Scientist: An asparagine in a loop, with arginines close by on either side, marks this site on a PAS domain-containing protein from Alphaproteobacteria.

The target is: MLAEQPDILQAAGTKRFFEYWNHLPKTGVAPDRRDFNPARIAALMPAVTLLEIFSDTQVLQRLTGTGVCRAMGFDPTGKNMLELMAPELRSDYVKLIQTQLSYPCGRWNIIRSRRESMIDRAEVLTLPLRYGPSDRWMILSYFGGIGAVAYEPGPYEILGYEETQWLDIGAGIPDRV

The starting minibinder is: MTEEEFIDFIENNDPEVQFEVFKDLSPEQKQIFISAYKELMKERGDEDDEESEMFLKMLEFYL

A model of the two together, with the target as the first chain:
């Protein structure tokens, strides 16, 4: 079943990423990683990340697009995402992804980050993906504009997720953000 | 398939086809495929090519 493309999507790449995900075969309302073929969206993949959700304390970076690596200043693949976040943000982030996956639904945010002394705000679209045999969830994220933004070397820090919008993909959405 | 056979396969098929075949390989065969892909990157001087690097990351995710 196809979800309607949300009007809130900003970048052309974000819209294309949503359309690719939306046309994948579904088990329930979400596709499985087995049906995901990154070569079909090769131009978008530098701005894509995949997280595998093991528990409320373990969220692994499974794939980190090369554009995201450049933005972060290193490749976080294999690391626990929560350990890359400031401790005060971890609980809220875990609640955010648990809420999203309880339906499941899509999520759209503005992510705020610091790059040396500059504050940057970027669109991020996050969509569920099944991890077949293990019955675990993954979340696909696309960072709108990541490949078009020049960045400088220096410390990278996630400051927060703003303007959360839930996206109904066929299983409903939370009453509130 | 041997590494040389995978090199020939990679050279003669689009990345979408390569990925679909890769997903259904045994774990041992996936490792040989990745070795073949890396050998081709080296032969072509593509070790710094973003598209090739990104494709390799995608293959490694599906190991």

Colleague: The structures and binding outcomes here are all computed, not measured. Binder helix 2 lies against that asparagine, target N37, while helix 4 reaches from target R33 across M45 to T66. Mutations are always in the binder, and the partners they touch belong to the target.

Scientist: Binder E53 rests against target T66. What does E53R do?

Colleague: It is predicted to be neutral, so the start remains the working design. Arginine only grazes T66, suggesting that this contact matters little.

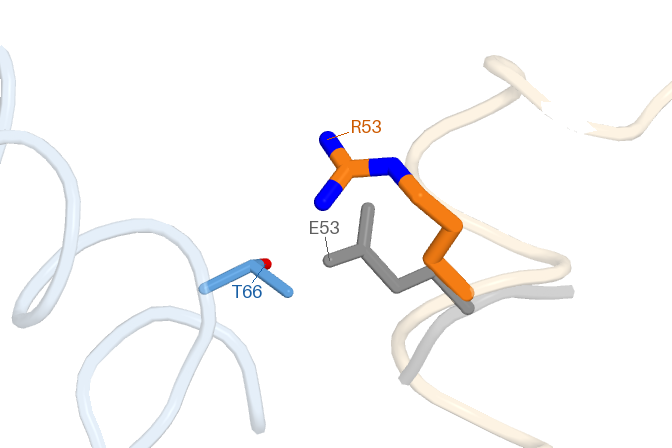
E53R beside target T66, with the old side chain gray, the new one orange and target residues blue. Throughout, dashed lines are the polar contacts of just the one model drawn; a bond that most other predictions lack is treated as absent in the text.

Scientist: And F61L? The phenylalanine touches target R33, L50, R62, L63 and M138.

Colleague: Predicted binding is improved, and this becomes the working design. Leucine keeps the contact with R62 and gains a backbone hydrogen bond to R33, while binder E16 gains a salt bridge to R40. The smaller side chain may let the helix settle better.

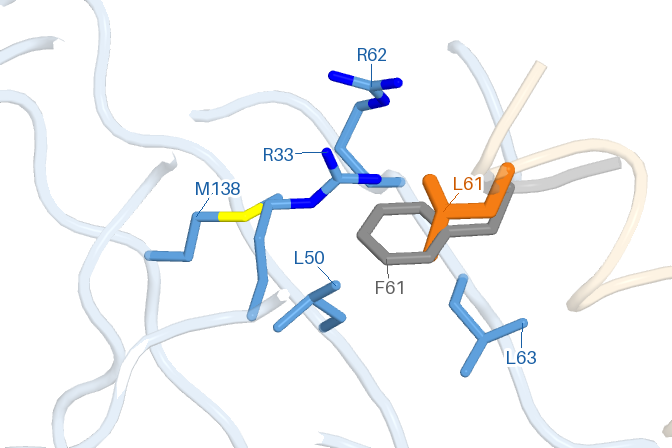
F61L among target R33, L50, R62, L63 and M138.

Scientist: Besides pairing with target R40, E16 hydrogen-bonds through its backbone to N37. What about E16W?

Colleague: Here it is predicted to be strongly deleterious. Tryptophan lies against both residues but forms neither bond, which may explain the cost in this design.

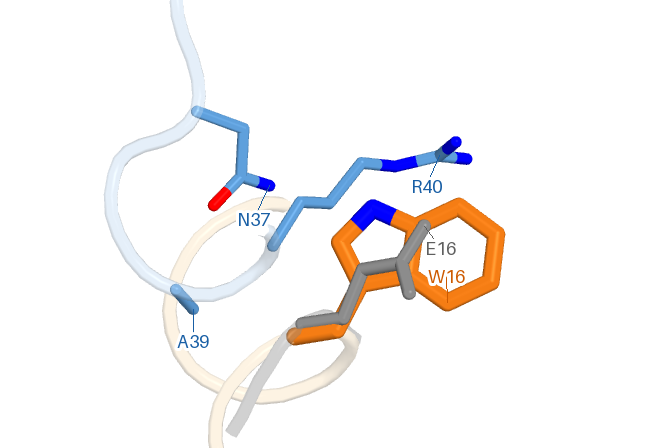
E16W near target N37, A39 and R40.

Scientist: Take E16D+F55L, changing that same glutamate and a phenylalanine that grazes target A39.

Colleague: Predicted binding is greatly reduced. Aspartate keeps the glutamate's interactions and leucine meets A39, though binder K23 loses its hydrogen bond to target F36. These contacts hardly explain so large a drop.

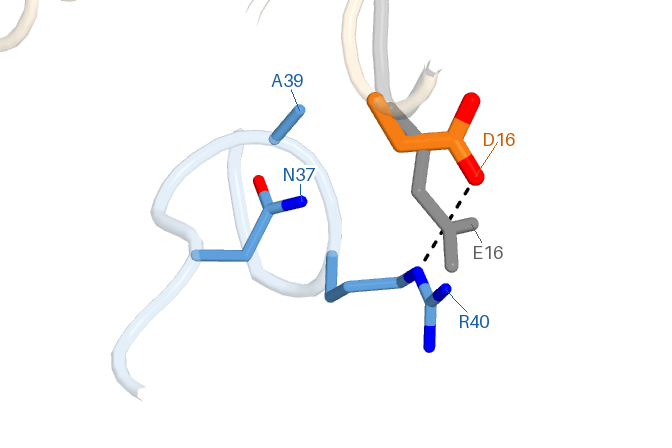
E16D near target N37, A39 and R40.

Scientist: What of E16N+F19L+K23R+Y62F? Beyond E16's contacts, F19 touches target N37 and P38, K23 bonds to the R34 and F36 backbone, and Y62 to that of R33.

Colleague: The set is predicted to be highly deleterious. Binder N16 and L19 now touch A39, R23 holds only R34, and F62 rests on P38 without a hydroxyl to donate. Lost hydrogen bonds probably contribute, but no mutation can be singled out.

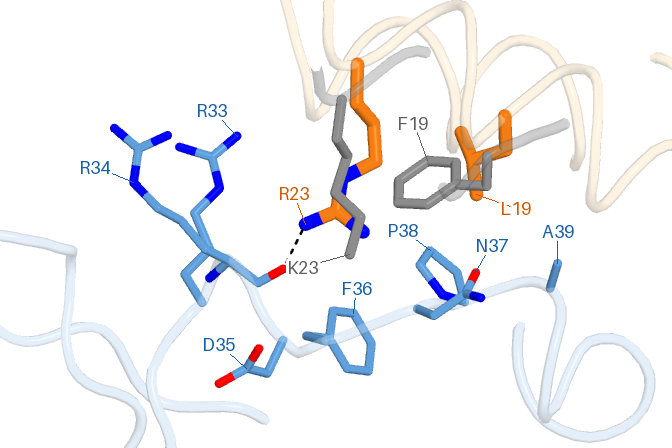
K23R and F19L with target R33, R34, D35, F36, N37, P38 and A39.

Scientist: E20 hydrogen-bonds to target N37, and E51 touches A42. How does E20Q+E51Q fare?

Colleague: Predicted binding is reduced. Binder Q20 only brushes N37, and Q51 has no stable partner. Removing negative charge may also be unhelpful near so many target arginines.

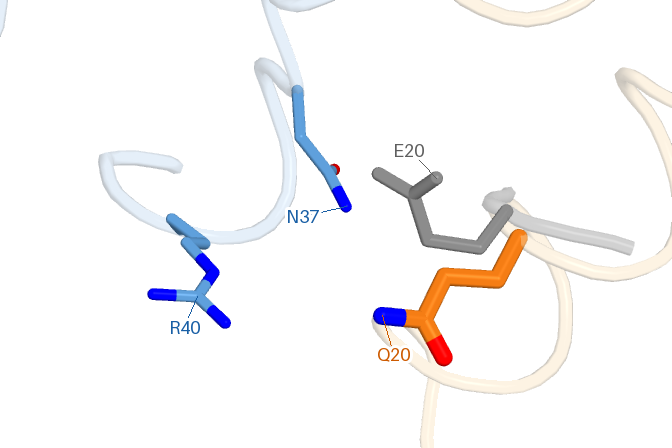
E20Q beside target N37 and R40.

Scientist: Y62 lies against target R33 as well as bonding to its backbone. What happens with Y62A?

Colleague: That is predicted to be deleterious. Alanine scarcely reaches R33, and binder K23 lets go of F36. The tyrosine's ring and hydroxyl seem to help secure this end of the helix.

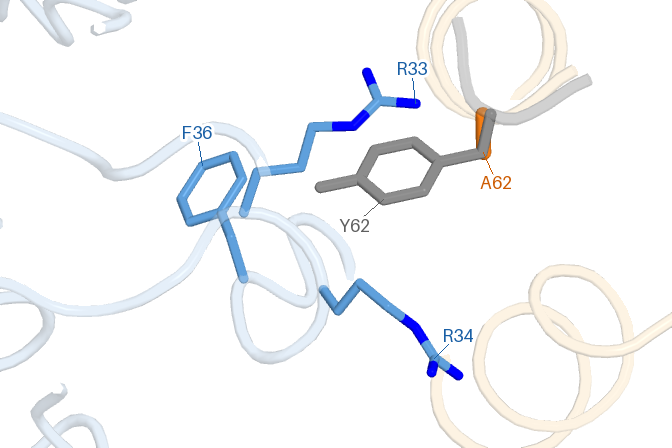
Y62A beside target R33, R34 and F36.

Scientist: And E16I+D24F? E16 engages target N37 and R40, while D24 currently has no lasting contact.

Colleague: Predicted binding is sharply reduced. The binder cannot be placed reliably on the target, so there are no contacts to explain why.

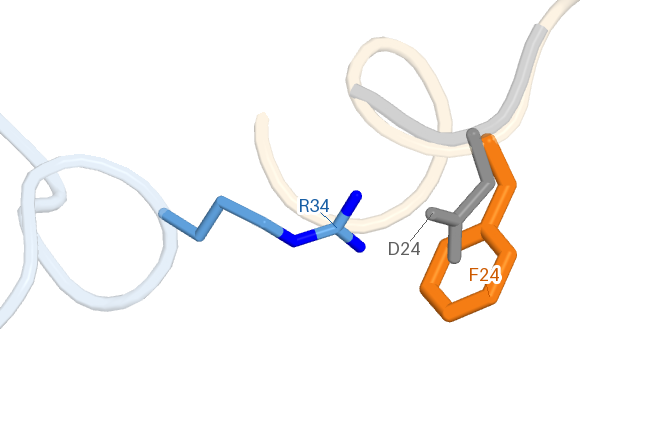
D24F near target R34, with the variant overlaid on the earlier design's pose.

Scientist: What about F19L+Y62I, replacing the rings that touch target N37 and P38, and R33, respectively?

Colleague: The pair is predicted to be strongly deleterious. Leucine shifts to A39 and isoleucine to P38, while binder E16 and K23 lose their hydrogen bonds to N37 and R34. The binder appears to slip along this stretch.

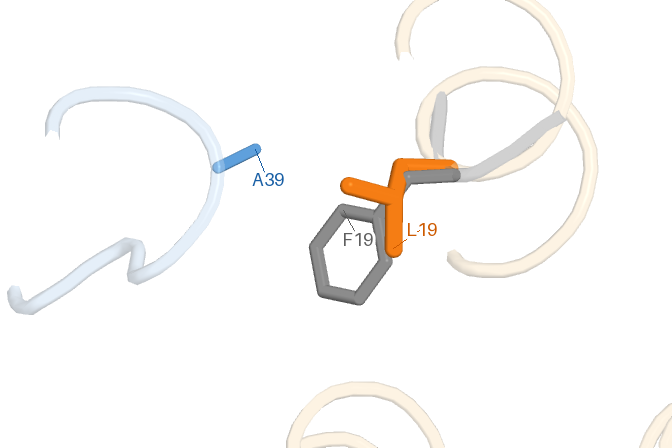
F19L near target A39, with the old binder overlaid on the new pose.

Scientist: Suppose E20, with its hydrogen bond to target N37, changes alone, as E20K.

Colleague: Predicted binding is reduced. Lysine hardly meets N37, and binder L61 loses its bond to R33. As with glutamine, the likely problem is losing a carboxylate that accepts a hydrogen bond from N37.

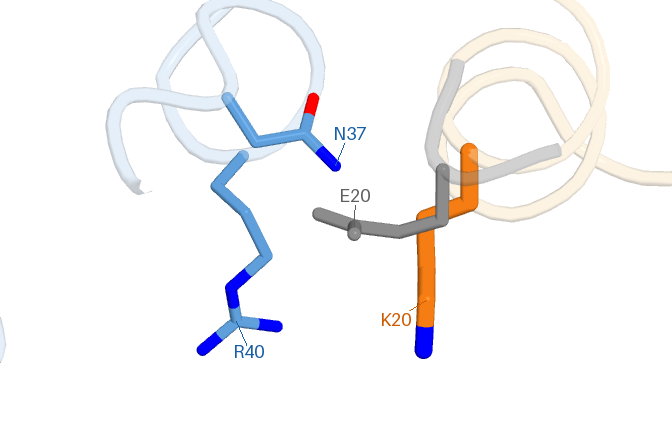
E20K beside target N37 and R40.

Scientist: How about K23A+E50H? K23 holds the target's R34 and F36 backbone, and E50 touches P46, hydrogen-bonds to T66 and pairs with R70.

Colleague: Predicted binding is much reduced. Alanine makes no lasting contact, histidine merely skims R70, and binder E20 releases N37. Both helices lose polar anchors, and either loss could be responsible.

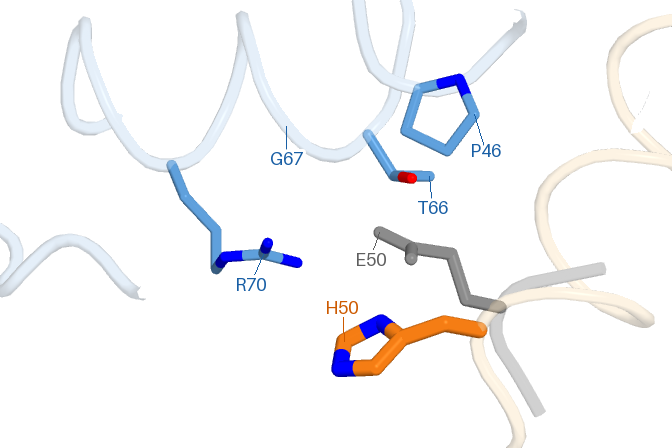
E50H among target P46, T66, G67 and R70.

Scientist: Consider P15W+E51R+E53G+Y62R. The proline grazes target A39, and the others touch A42, T66 and R33, in that order.

Colleague: Together they are predicted to be severely deleterious, with no dependable placement of the binder. New arginines may repel the target's own, and glycine may loosen helix 4, but that is conjecture.

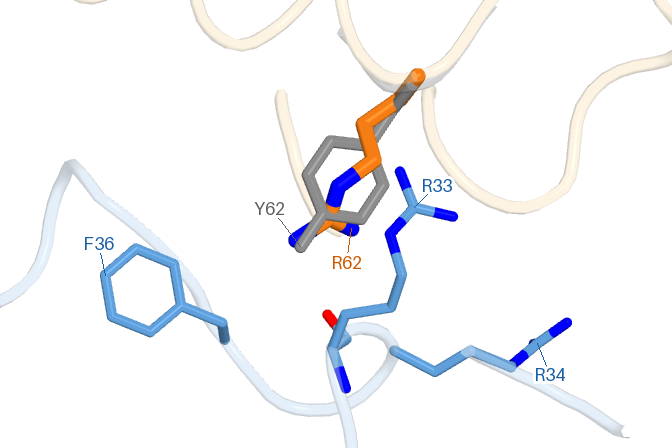
Y62R near target R33, R34 and F36, with the variant overlaid on the earlier design's pose.

Scientist: The working design still carries only F61L. What does P15N+F19M do, with P15 skimming target A39 and F19 against N37 and P38?

Colleague: It is predicted to be beneficial, and both mutations join the working design. Each position keeps its partners, while binder E16 gains A39 and M58 gains A39 and A42. A flexible methionine or the removal of proline might allow a closer fit; this round cannot separate them.

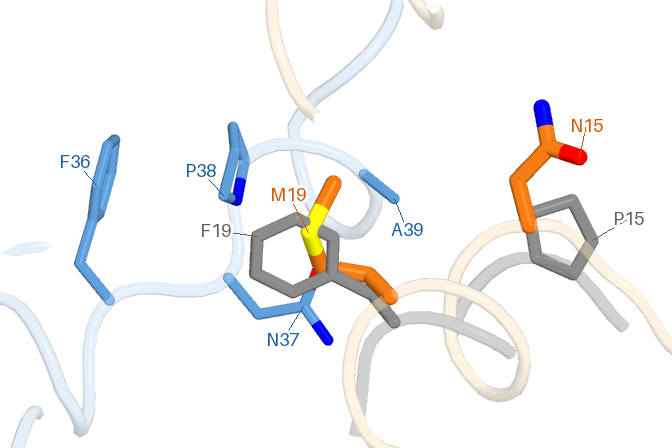
F19M and P15N with target F36, N37, P38 and A39.

Scientist: And N15R+E50D+E53K+M58I? N15 grazes target A39, E50 bonds to T66 and R70, E53 touches T66, and M58 spans P38, A39, A42 and M45.

Colleague: Predicted binding is greatly reduced. Aspartate keeps those bonds, and binder R15 and K53 make only glancing contact. Isoleucine loses A39 and A42, and binder M19 comes away from N37 and P38. Shorter reach at position 58 or added positive charge could be to blame.

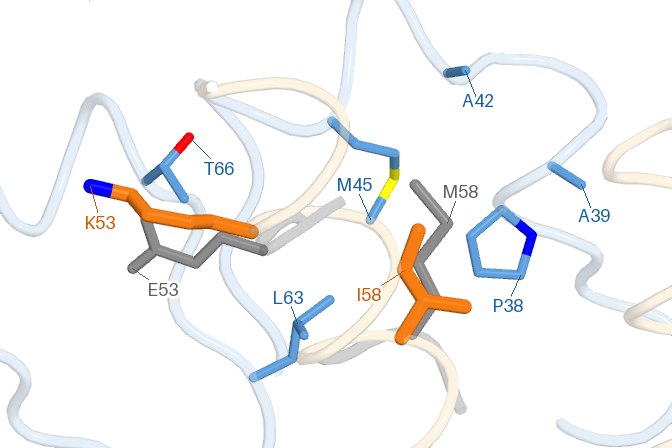
M58I and E53K with target P38, A39, A42, M45, L63 and T66.

Scientist: What of M19N+K57H? M19 covers target N37 and P38, while K57 bonds to the T64 backbone, touches T66 and pairs with D75.

Colleague: This is predicted to be highly deleterious, and the binder's position becomes uncertain. Plausibly, asparagine is too polar for methionine's place, or histidine lacks the reach and steady charge of lysine.

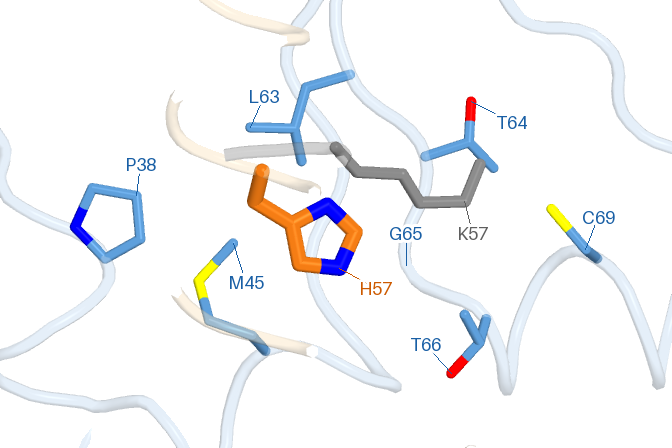
K57H with target P38, M45, L63, T64, G65, T66 and C69.

Scientist: E16 now touches target A39 and R40, and both its backbone and E20 bond to N37. What does E16W+E20D give?

Colleague: Predicted binding is essentially unchanged, so the working design stays. Tryptophan and aspartate preserve all those contacts. Unlike in the earlier E16W round, the backbone bond survives and there is no R40 salt bridge to lose, which may explain the tolerance.

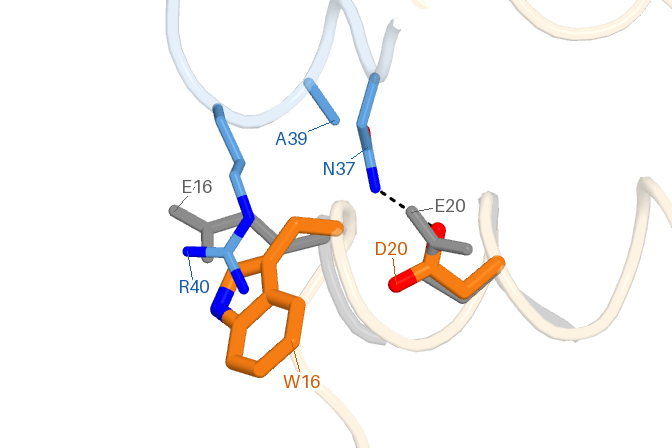
E16W and E20D near target N37, A39 and R40.

Scientist: And E16W+K42R+D49S+E53I? E16 has those same partners, E53 touches target T66, and binder K42 and D49 have no stable contacts.

Colleague: Predicted binding is improved, and all four enter the working design. Tryptophan retains the glutamate's contacts and isoleucine just brushes T66. Binder R42, in helix 3, and S49, in a loop, still lack partners. The contacts don't explain the gain or assign credit.

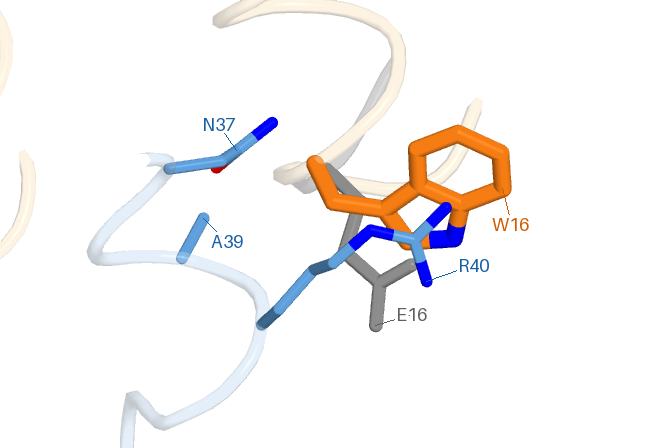
E16W near target N37, A39 and R40.

Scientist: How does K23R+M58V fare, given K23's bonds to target R34 and F36, and M58's spread over P38, A39, A42 and M45?

Colleague: It is predicted to be strongly deleterious. Arginine leaves that backbone for target T77, valine keeps only P38 and A42, and binder E20 and L61 lose their hydrogen bonds. Matching charge and hydrophobicity apparently cannot make up for altered shape.

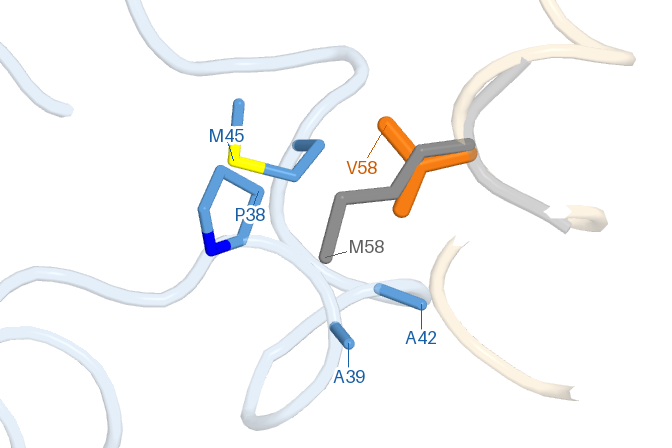
M58V with target P38, A39, A42 and M45, the old binder overlaid on the new pose.

Scientist: What about M19Y, where methionine lies against target N37 and P38?

Colleague: Predicted binding is sharply reduced. Tyrosine touches both, but binder K23 loses its bond to F36, L61 its bond to R33, and Y62 its contact with P38. Since phenylalanine fits here in earlier designs, the added hydroxyl or the changed surroundings may be the difficulty.

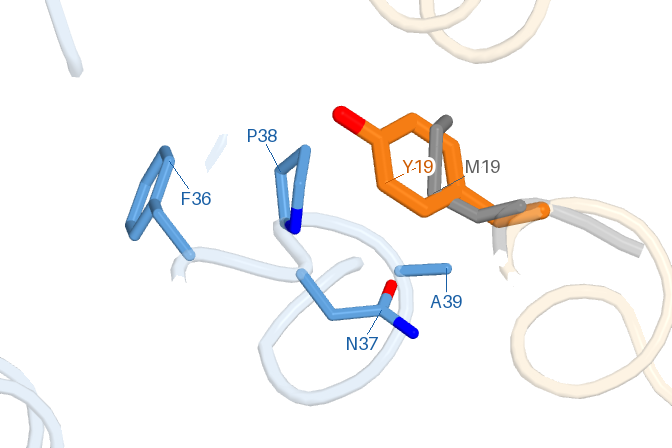
M19Y with target F36, N37, P38 and A39.

Scientist: Which design is best overall?

Colleague: The one carrying P15N+E16W+F19M+K42R+D49S+E53I+F61L, with a confidently modelled interface and predicted binding greatly improved over the start.

Its sequence is: MTEEEFIDFIENNDNWVQMEVFKDLSPEQKQIFISAYKELMRERGDEDSEESIMFLKMLELYL

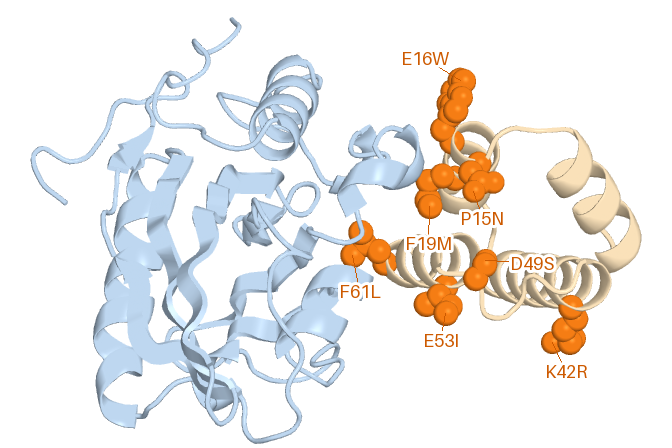
The final complex, with the target pale blue, the binder pale orange and side chains that differ from the start as orange spheres.

Scientist: So what does this target want from a binder?

Colleague: The predictions favor flexible hydrophobic side chains surrounded by well-placed polar ones. Binder M19 and M58 cover the surface around target P38, and M54, never varied, lies over M45 and P46. At binder position 61, leucine is preferred to phenylalanine.

Among the binder's polar groups, they favor an acid at 20 for target N37, and lysine at 23 and tyrosine at 62 for the target backbone between R33 and F36. Binder E50 and K57 complement target R70 and D75, though the evidence for them, as for K23 and M58, comes from combined mutations. Tryptophan suits binder position 16 only in designs that keep its backbone bond to N37.

They disfavor tyrosine at binder position 19, losing the acid at 20 and replacing Y62. Combinations that shorten M58, replace K23 or add several positive charges against this arginine-rich site are also predicted to fare poorly.